The binder covers a patch where two strands and three loops of the target meet, a mix of aromatic and acidic residues beside a short stretch with a positively charged arginine. The target is a phage baseplate plug family protein from Methylobacteriaceae, and the sequence shown may be only one domain of it. The binder is a nanobody, a single antibody domain that reaches its target mainly through three loops, CDR1 to CDR3.

Target sequence: MSVYTIALSGRPERFQVMLHSITYTFRLIYCDTDQGGWMLDIGDPQGTPILCGIPLLPGQNLIGQHQHLDIGGEGAGLYCKTVSGEPPNAFNLSDATLIFVEGGTDAAIG
Starting binder sequence: DVQLVESGGGLVQPGGSLRLSCAASESSFSRHIMAWYRQGPGEQRELVAVISSRGKAEYADSVKGRFTISRDNAKNMVYLLMSNLRPEDTAVYYCNRFGGDPWGQGTQVTVSS

Residues were numbered sequentially along each chain, not by an antibody scheme. On the target, the strands supplied Y30 and W38, and the loops supplied G10 to P12, C31 to G36, and N89 to F91. In the starting complex, the binder's CDR1 residue I33 lay against target Y30 and D32. From CDR2, S53 hydrogen-bonded to D32, K56 reached D34, E58 hydrogen-bonded to Y30, and V50 rested on A90. F98 in CDR3 sat among P12, Y30, W38 and A90, while the framework residues L47 and A60 touched F91.

Structures and binding outcomes alike were computed, not measured: each mutant was judged on its modelled complex and how favorable that interface looked. Whether any of these proteins really binds is unknown. Each mutant was compared with the parent sequence, meaning the best design up to that point.

### Trial 1: Y59W/F98L

The first mutant changed two binder residues of the starting sequence. Y59, in CDR2, made only slight contact with target F91. F98, in CDR3, was packed among P12, Y30, W38 and A90.

Predicted affinity for the target after Y59W/F98L: much reduced. The parent sequence stayed as it was. The model gave no placement firm enough to describe new contacts. Leucine is smaller than phenylalanine and has no ring, so it may have filled the space near Y30 and W38 poorly, with only a glycine beside it at 99.

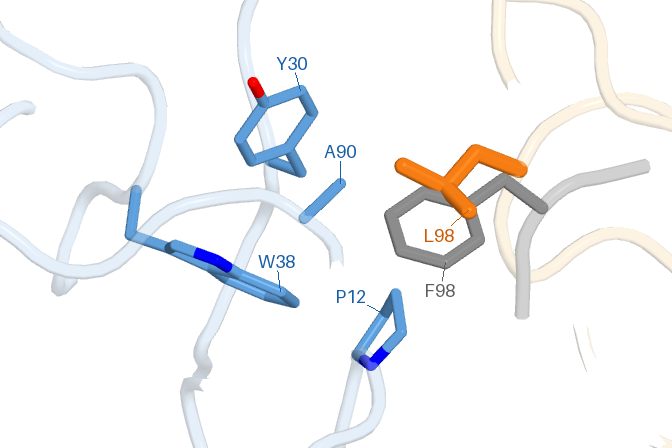
F98L on the binder, old side chain in gray and new one in orange, with target residues P12, Y30, W38 and A90 in blue. Here and below, any dashes link polar atoms that lie close in one sampled model; a bond that most other predictions lack is treated as absent in the text.

### Trial 2: I33R/K56Y

I33, in CDR1, packed against target Y30 and D32. K56, in CDR2, lay against D34 and hydrogen-bonded to its backbone. This mutant put arginine at 33 and tyrosine at 56.

What I33R/K56Y does, basically, is reduce binding, by the model's prediction. The parent sequence was kept. The pose was too uncertain to say where either new side chain went. One plausible cause is that a long, charged arginine was a poor replacement for a compact, greasy isoleucine against Y30, though the pair leaves the blame unassigned.

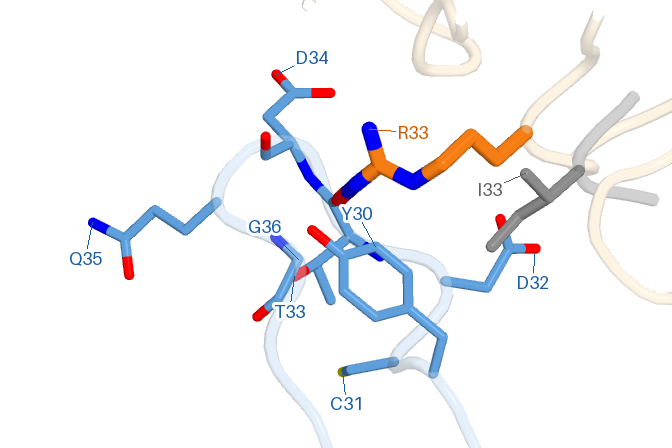
I33R on the binder, with target residues Y30 and C31 to G36.

### Trial 3: Y59Q/G100R

Both positions sat at the margin of the interface. Y59 grazed target F91 from CDR2, and G100 came close to R11 from CDR3. The mutations gave glutamine at 59 and arginine at 100.

Swap in Y59Q/G100R and the binder ends up, as predicted, a weaker binder. The parent sequence did not change. No trustworthy pose came out, so the new contacts are unknown. Glycine has no side chain, and the bulk added at 100 may have been hard to accommodate; the contacts themselves do not settle it.

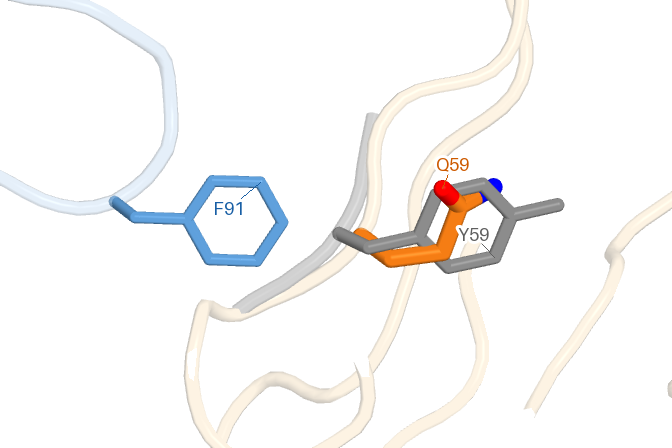
Y59Q on the binder, with target residue F91.

### Trial 4: S52V/E58L

S52, in CDR2, made marginal contact with target D32. E58, in the same loop, hydrogen-bonded to Y30. Both were replaced by hydrophobic residues, valine at 52 and leucine at 58.

S52V/E58L was evaluated for its effect on binding to the target, and the predicted call is strongly unfavorable. The parent sequence was retained. The modelled placement was again unreliable. Leucine cannot form the hydrogen bond that E58 made to Y30, which is a likely part of the loss, but S52V was not tested apart from it.

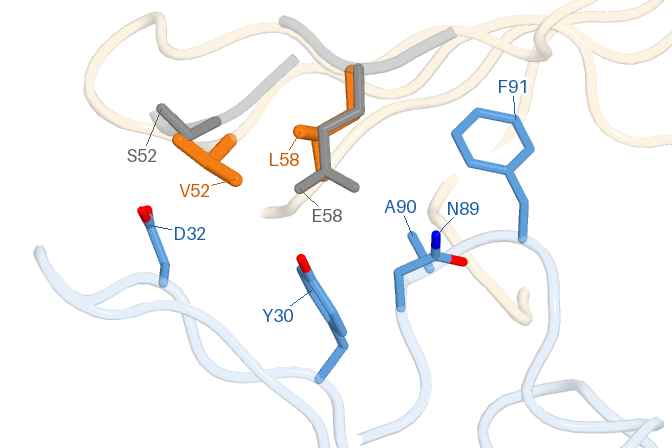
E58L and S52V on the binder, with target residues Y30, D32, N89, A90 and F91.

### Trial 5: K56L/G100E

K56 again lay against target D34, hydrogen-bonded to its backbone, and G100 again came near R11. This mutant carried leucine at 56 and glutamate at 100.

K56L/G100E makes binding weaker, according to the prediction. The parent sequence stood. With no dependable pose, the fate of both side chains is unclear. Leucine has neither the charge nor the hydrogen-bonding ability of lysine, so the contact with D34 was probably poorer, although G100E may have contributed.

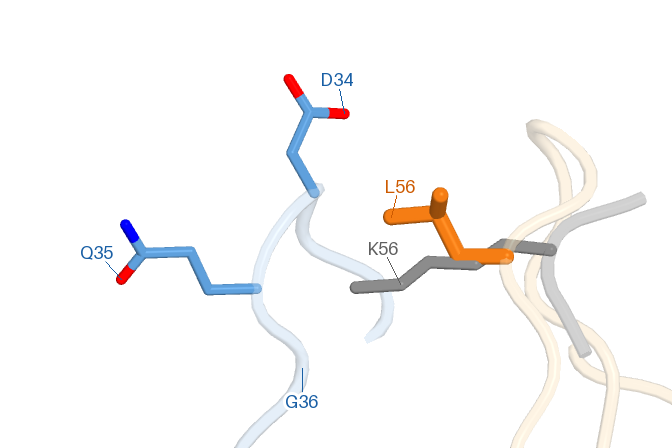
K56L on the binder, with target residues D34, Q35 and G36.

### Trial 6: H32R/S52V

H32, in CDR1, had no lasting contact with the target, and S52 only brushed D32. The mutations placed arginine at 32 and valine at 52.

My guess, from the modelled complex, is that H32R/S52V strengthens binding. Both mutations were carried forward into a new parent sequence. V52 packed against target T33, while R32 still had no steady contact and K56 lost its hydrogen bond to the backbone of D34. The valine packing is the visible gain and may explain the result, but the two mutations were not separated.

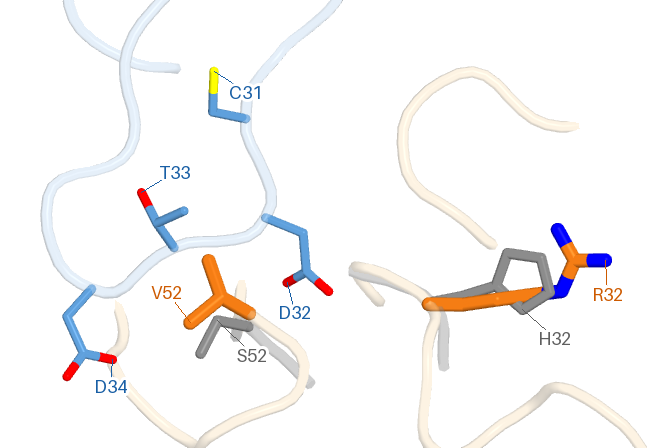
S52V and H32R on the binder, with target residues C31, D32, T33 and D34.

### Trial 7: E58V/Y59L

In the new parent sequence, E58 hydrogen-bonded to target Y30 and to the backbone of A90, and also packed on F91. Y59 still had only slight contact with F91. Valine replaced the first and leucine the second.

Predicted affinity for the target after E58V/Y59L: sharply reduced. The parent sequence was unchanged. No pose could be relied on. Valine cannot make either of the glutamate's hydrogen bonds, which probably hurt, though Y59L changed at the same time.

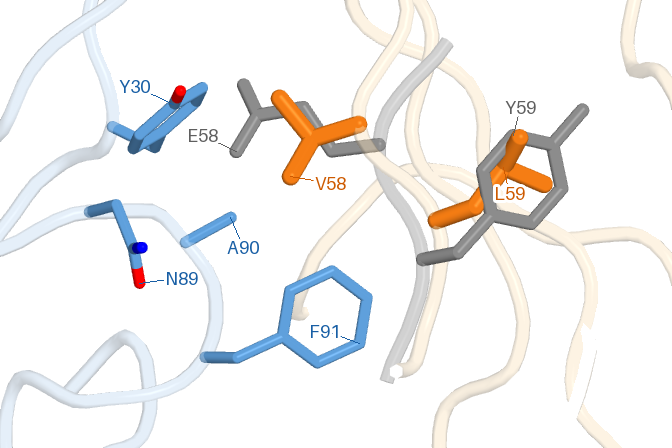
E58V and Y59L on the binder, with target residues Y30, N89, A90 and F91.

### Trial 8: S53R/Y59R

S53, in CDR2, held target D32 with two hydrogen bonds, one from its backbone and one from its side chain. Y59 remained at the edge, near F91. Both became arginine.

What S53R/Y59R does, basically, is reduce binding by a large margin in the prediction. The parent sequence was kept. The new contacts could not be read from so uncertain a model. Arginine's charge might have suited D32, but it is far larger than serine, and a lack of room at 53 is one possible explanation.

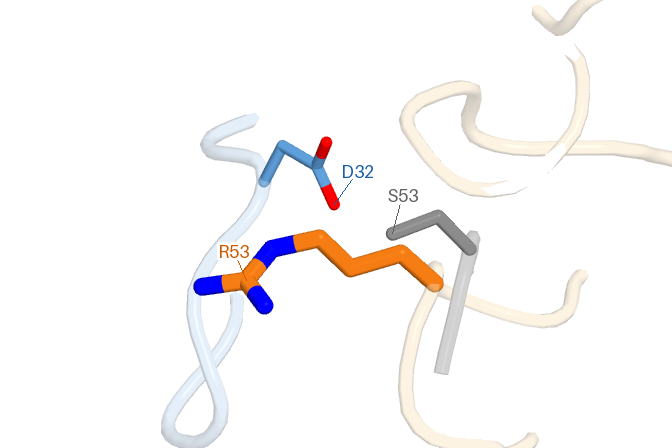
S53R on the binder, with target residue D32.

### Trial 9: I33N/V50I

I33 packed on target Y30 and D32. V50, in CDR2, packed on F91. The mutant had asparagine at 33 and isoleucine at 50.

Swap in I33N/V50I and the binder ends up a weaker binder, on the model's prediction. The parent sequence remained in place. N33 hydrogen-bonded to the backbone of Y30 but no longer packed on D32, and I50 shifted to Y30 and A90. Exchanging a greasy side chain for a polar one at 33 may have cost more than the hydrogen bond returned; I50's share is unknown.

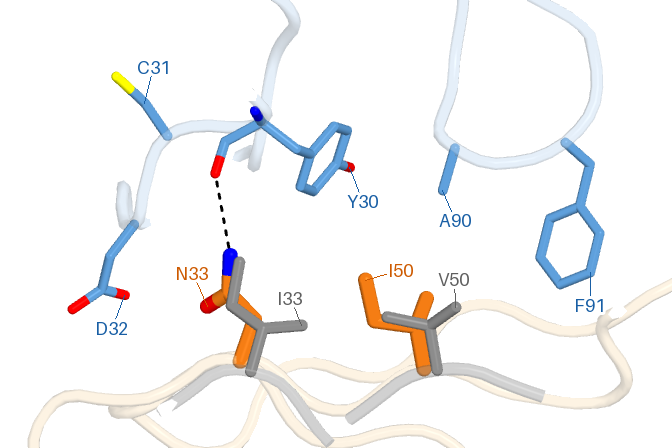
I33N and V50I on the binder, with target residues Y30, C31, D32, A90 and F91.

### Trial 10: E58G/Y59L

E58 still made its hydrogen bonds to target Y30 and the backbone of A90, along with packing on F91. Y59 touched F91 lightly. Here glycine took position 58 and leucine position 59.

E58G/Y59L was evaluated for its effect on binding to the target, and the predicted call is unfavorable. The parent sequence did not move. G58 and L59 both made only faint contact with F91, and F98 lost its packing on A90. Glycine has no side chain to replace the glutamate's contacts, the likeliest reason for the drop.

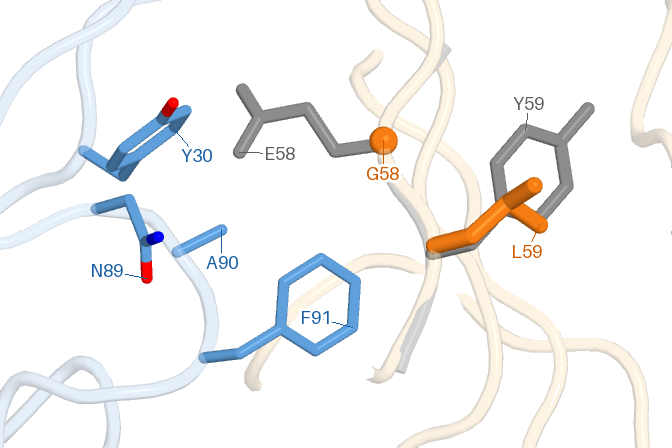
E58G and Y59L on the binder, with target residues Y30, N89, A90 and F91.

### Trial 11: I33V/G99W

I33 packed on target Y30 and D32, while G99, in CDR3, came only marginally close to P12. The mutations were a small trim to valine at 33 and a large addition, tryptophan, at 99.

I33V/G99W makes binding stronger, the model predicted. Both mutations joined the parent sequence. V33 kept the isoleucine's contacts and W99 packed on R11 and P12. Elsewhere, V50 gained A90, R54 formed a salt bridge with D34, and K56 moved its packing from D34 to Q35. The broad aromatic surface of W99 may have helped most, but the pair was not split.

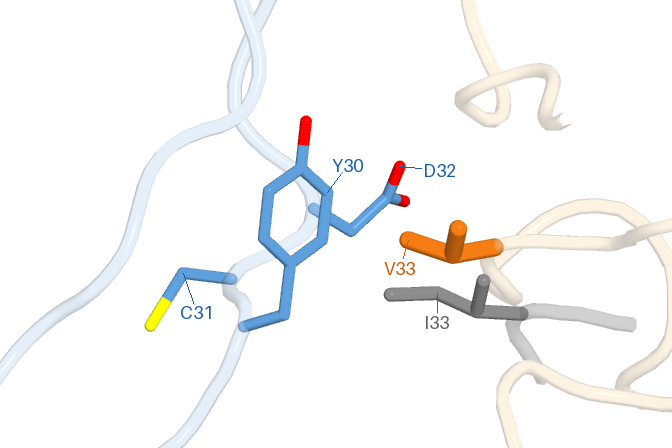
I33V on the binder, with target residues Y30, C31 and D32.

### Trial 12: S53T/F98Y

S53 made its two hydrogen bonds to target D32, and F98 packed among P12, Y30, W38 and A90. Both changes were conservative: threonine at 53 and tyrosine at 98, each close in shape to the original.

My guess, resting on the prediction, is that S53T/F98Y weakens binding severely. The parent sequence was retained. T53 kept both hydrogen bonds and added packing on D32. Y98 lost P12 but gained a hydrogen bond to the backbone of A90, and K56 gained one to the backbone of Q35. The listed contacts do not explain so large a loss.

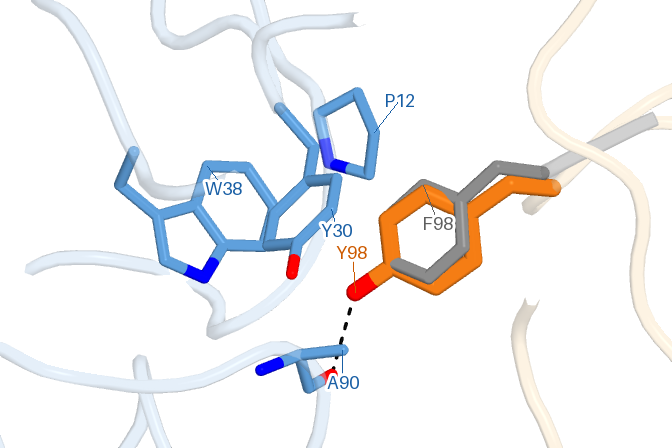
F98Y on the binder, with target residues P12, Y30, W38 and A90.

### Trial 13: Y59K

This mutant had a single mutation. Y59, at the edge of CDR2, had slight contact with target F91, and lysine took its place.

Predicted affinity for the target after Y59K: essentially unchanged. The mutation was not carried forward. K59 made the same faint contact with F91, which fits a position contributing little through its side chain.

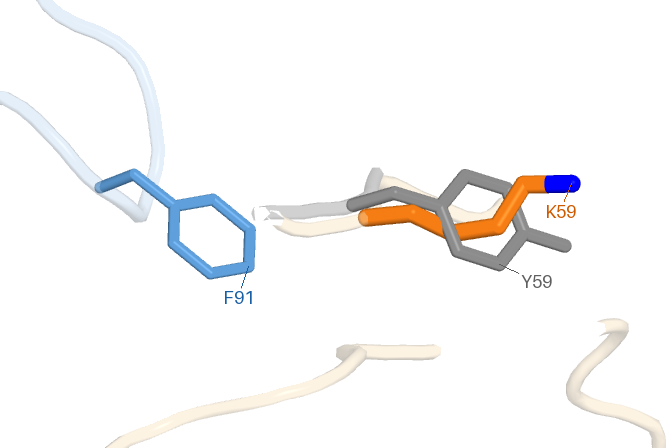
Y59K on the binder, with target residue F91.

### Trial 14: F98P

F98 was changed alone, to proline. The phenylalanine had packed on target P12, Y30, W38 and A90, next to the tryptophan at 99.

What F98P does, basically, is boost binding, as far as the model can predict. It became part of the parent sequence. P98 kept only Y30, but the binder settled into a shifted pose. R31 gained a salt bridge and a backbone-to-backbone hydrogen bond with D34, and R32 gained a salt bridge with D32. S53 lost its hydrogen bonds to D32, and R54 its salt bridge with D34. The new charge pairing in CDR1 probably outweighed those losses.

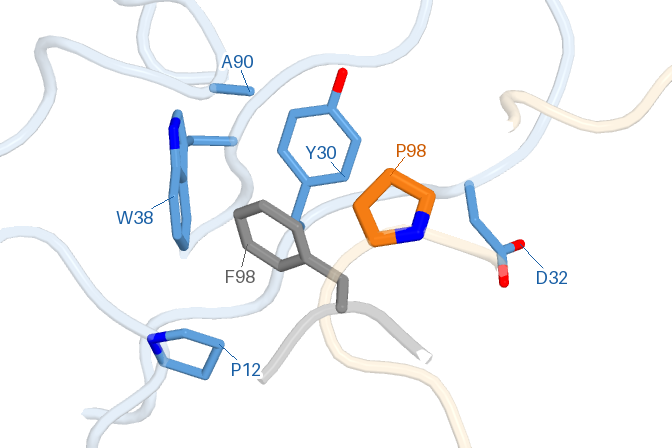
F98P on the binder, with target residues P12, Y30, D32, W38 and A90.

### Trial 15: K56R/G100A

In the shifted pose, neither K56 nor G100 had a steady contact with the target. Arginine replaced the lysine and alanine the glycine, both modest changes.

Swap in K56R/G100A and the binder ends up, by prediction, a weaker binder. The parent sequence stayed. R56 hydrogen-bonded to Y30 and the backbone of D34, S53 regained its bonds to D32, and E58 regained Y30. But the pose shifted, and the R31 and R32 salt bridges disappeared. Losing those charge pairs may have outweighed the gains.

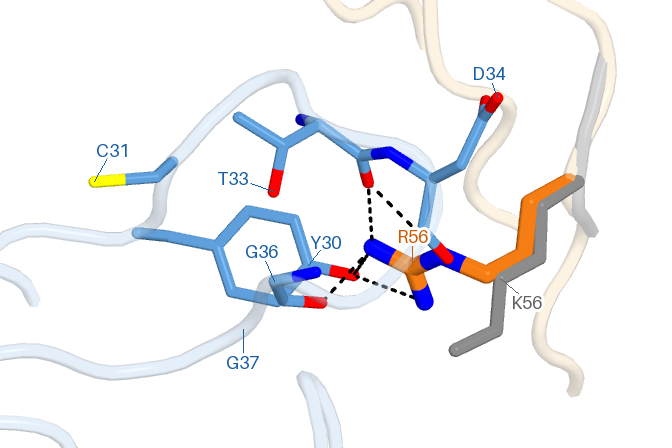
K56R, with the old binder laid onto the new pose, and target residues Y30, C31, T33, D34, G36 and G37.

### Trial 16: S28D/K56R

S28, in CDR1, did not touch the target, and K56 had no steady contact. Aspartate went in at 28, and arginine at 56.

S28D/K56R was evaluated for its effect on binding to the target, and the predicted call is unfavorable. The parent sequence held. D28 touched nothing. R56 packed on D34 and hydrogen-bonded to the backbones of T33 and D34, V50 packed on Y30, and S53 regained D32. The pose moved again, and the salt bridges from R31 and R32 were lost, the likely cost.

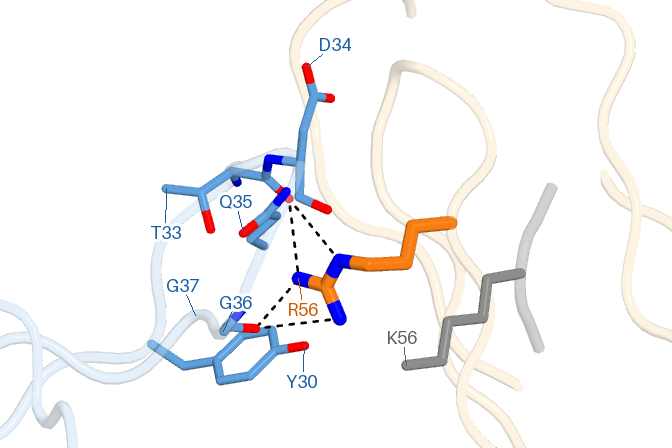
K56R on the binder, with target residues Y30, T33, D34, Q35, G36 and G37.

### Trial 17: K56R

Here K56R stood alone, replacing a lysine with no steady target contact by a residue of the same charge.

K56R makes binding much weaker, the model predicted. The parent sequence was kept. R56 packed on D34 and hydrogen-bonded to the backbones of T33 and D34, S53 recovered its bonds to D32, and E58 its bond to Y30. The R31 and R32 salt bridges vanished once more. With no second mutation involved, the loss belongs to K56R, perhaps because R56 competed with CDR1 for the acidic loop.

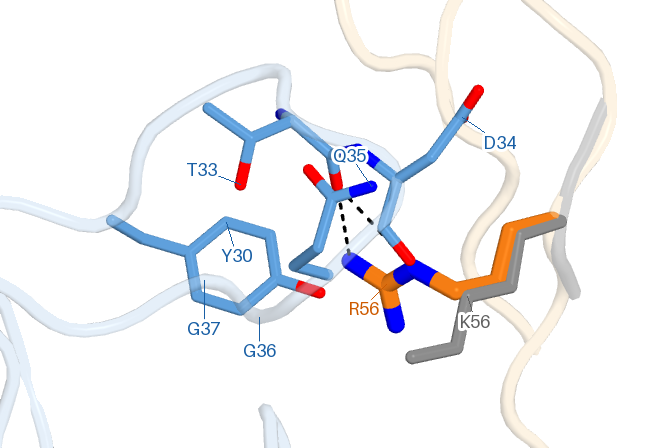
K56R, with the old binder laid onto the new pose, and target residues Y30, T33, D34, Q35, G36 and G37.

### Trial 18: R31Y/V52Y

R31 held target D34 by a salt bridge and a backbone-to-backbone hydrogen bond. V52 packed on Q35. Tyrosine replaced both.

My guess, again a prediction, is that R31Y/V52Y weakens binding. The parent sequence did not change. Y31 kept the backbone hydrogen bond but, being uncharged, could not keep the salt bridge. Y52 still packed on Q35. The lost charge pairing with D34 is the plainest explanation, though Y52 may have played a part.

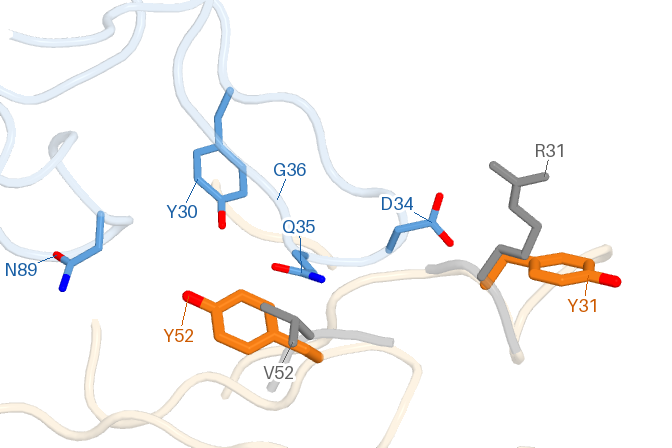
V52Y and R31Y on the binder, with target residues Y30, D34, Q35, G36 and N89.

### Trial 19: S53D/Y59W

In this pose S53 packed on target D34, hydrogen-bonded to its backbone, and shared a backbone-to-backbone hydrogen bond with it. Y59 grazed F91. The mutant carried aspartate at 53 and tryptophan at 59.

Predicted affinity for the target after S53D/Y59W: greatly reduced. The parent sequence stood. D53 was left with only slight contact with D34, W59 still just grazed F91, and R32 lost its packing on T33. Two negative charges facing each other at D53 and D34 probably repelled.

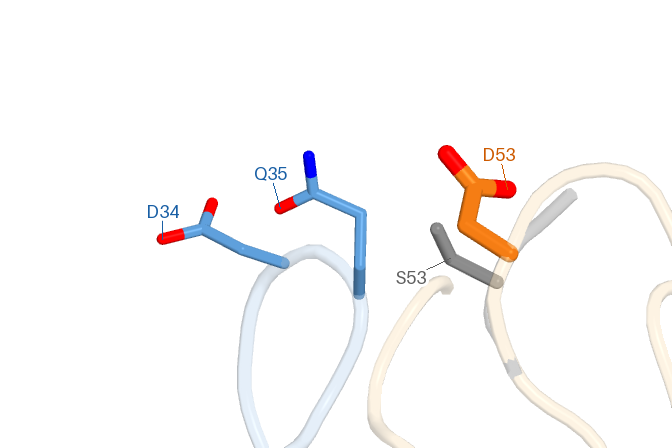
S53D on the binder, with target residues D34 and Q35.

### The final design

The best design was the parent sequence from trial 14, which carried H32R, I33V, S52V, F98P and G99W. It was predicted to bind far better than the starting sequence, with a confidently modelled interface.

Final binder sequence: DVQLVESGGGLVQPGGSLRLSCAASESSFSRRVMAWYRQGPGEQRELVAVIVSRGKAEYADSVKGRFTISRDNAKNMVYLLMSNLRPEDTAVYYCNRPWGDPWGQGTQVTVSS

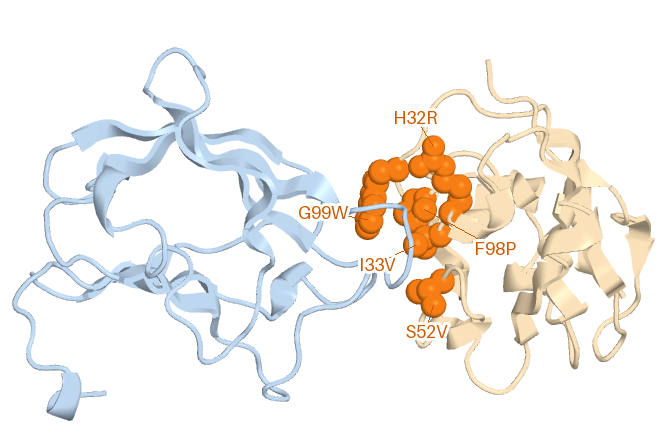
The whole final complex, target in pale blue and binder in pale orange, with side chains that differ from the start shown as orange spheres.

### What this target wants from a binder

The predictions favor positive charge in CDR1 facing the acidic loop. In the final complex R31 paired with target D34 and R32 with D32, while R97 in CDR3 also bridged to D32. Changes that lost these CDR1 salt bridges were predicted to weaken binding. Between them and CDR2, position 33 favored a compact hydrophobic residue: valine was in a winning pair, arginine and asparagine in losing ones.

In CDR2, the predictions favor keeping E58, which reached N89, A90 and F91; leucine, valine and glycine all lost there, though always with a partner mutation. S53 is also best kept, since arginine, threonine and aspartate each came with a large loss, again in pairs. K56 should stay lysine: arginine failed even alone, despite gaining contacts. Valine at 52 looks useful but was never isolated. Position 59 tolerated lysine and offers little to gain.

In CDR3, the predictions favor proline at 98 beside tryptophan at 99. In the final complex W99 covered P12, Y30, W38 and A90, the same residues F98 had covered at the start. Side chains at G100 appeared only in losing pairs, so glycine is the safer choice. Above all, avoid negative charge facing D32 and D34, and do not judge a mutation by its own new contacts alone: a shift in pose can cost more elsewhere.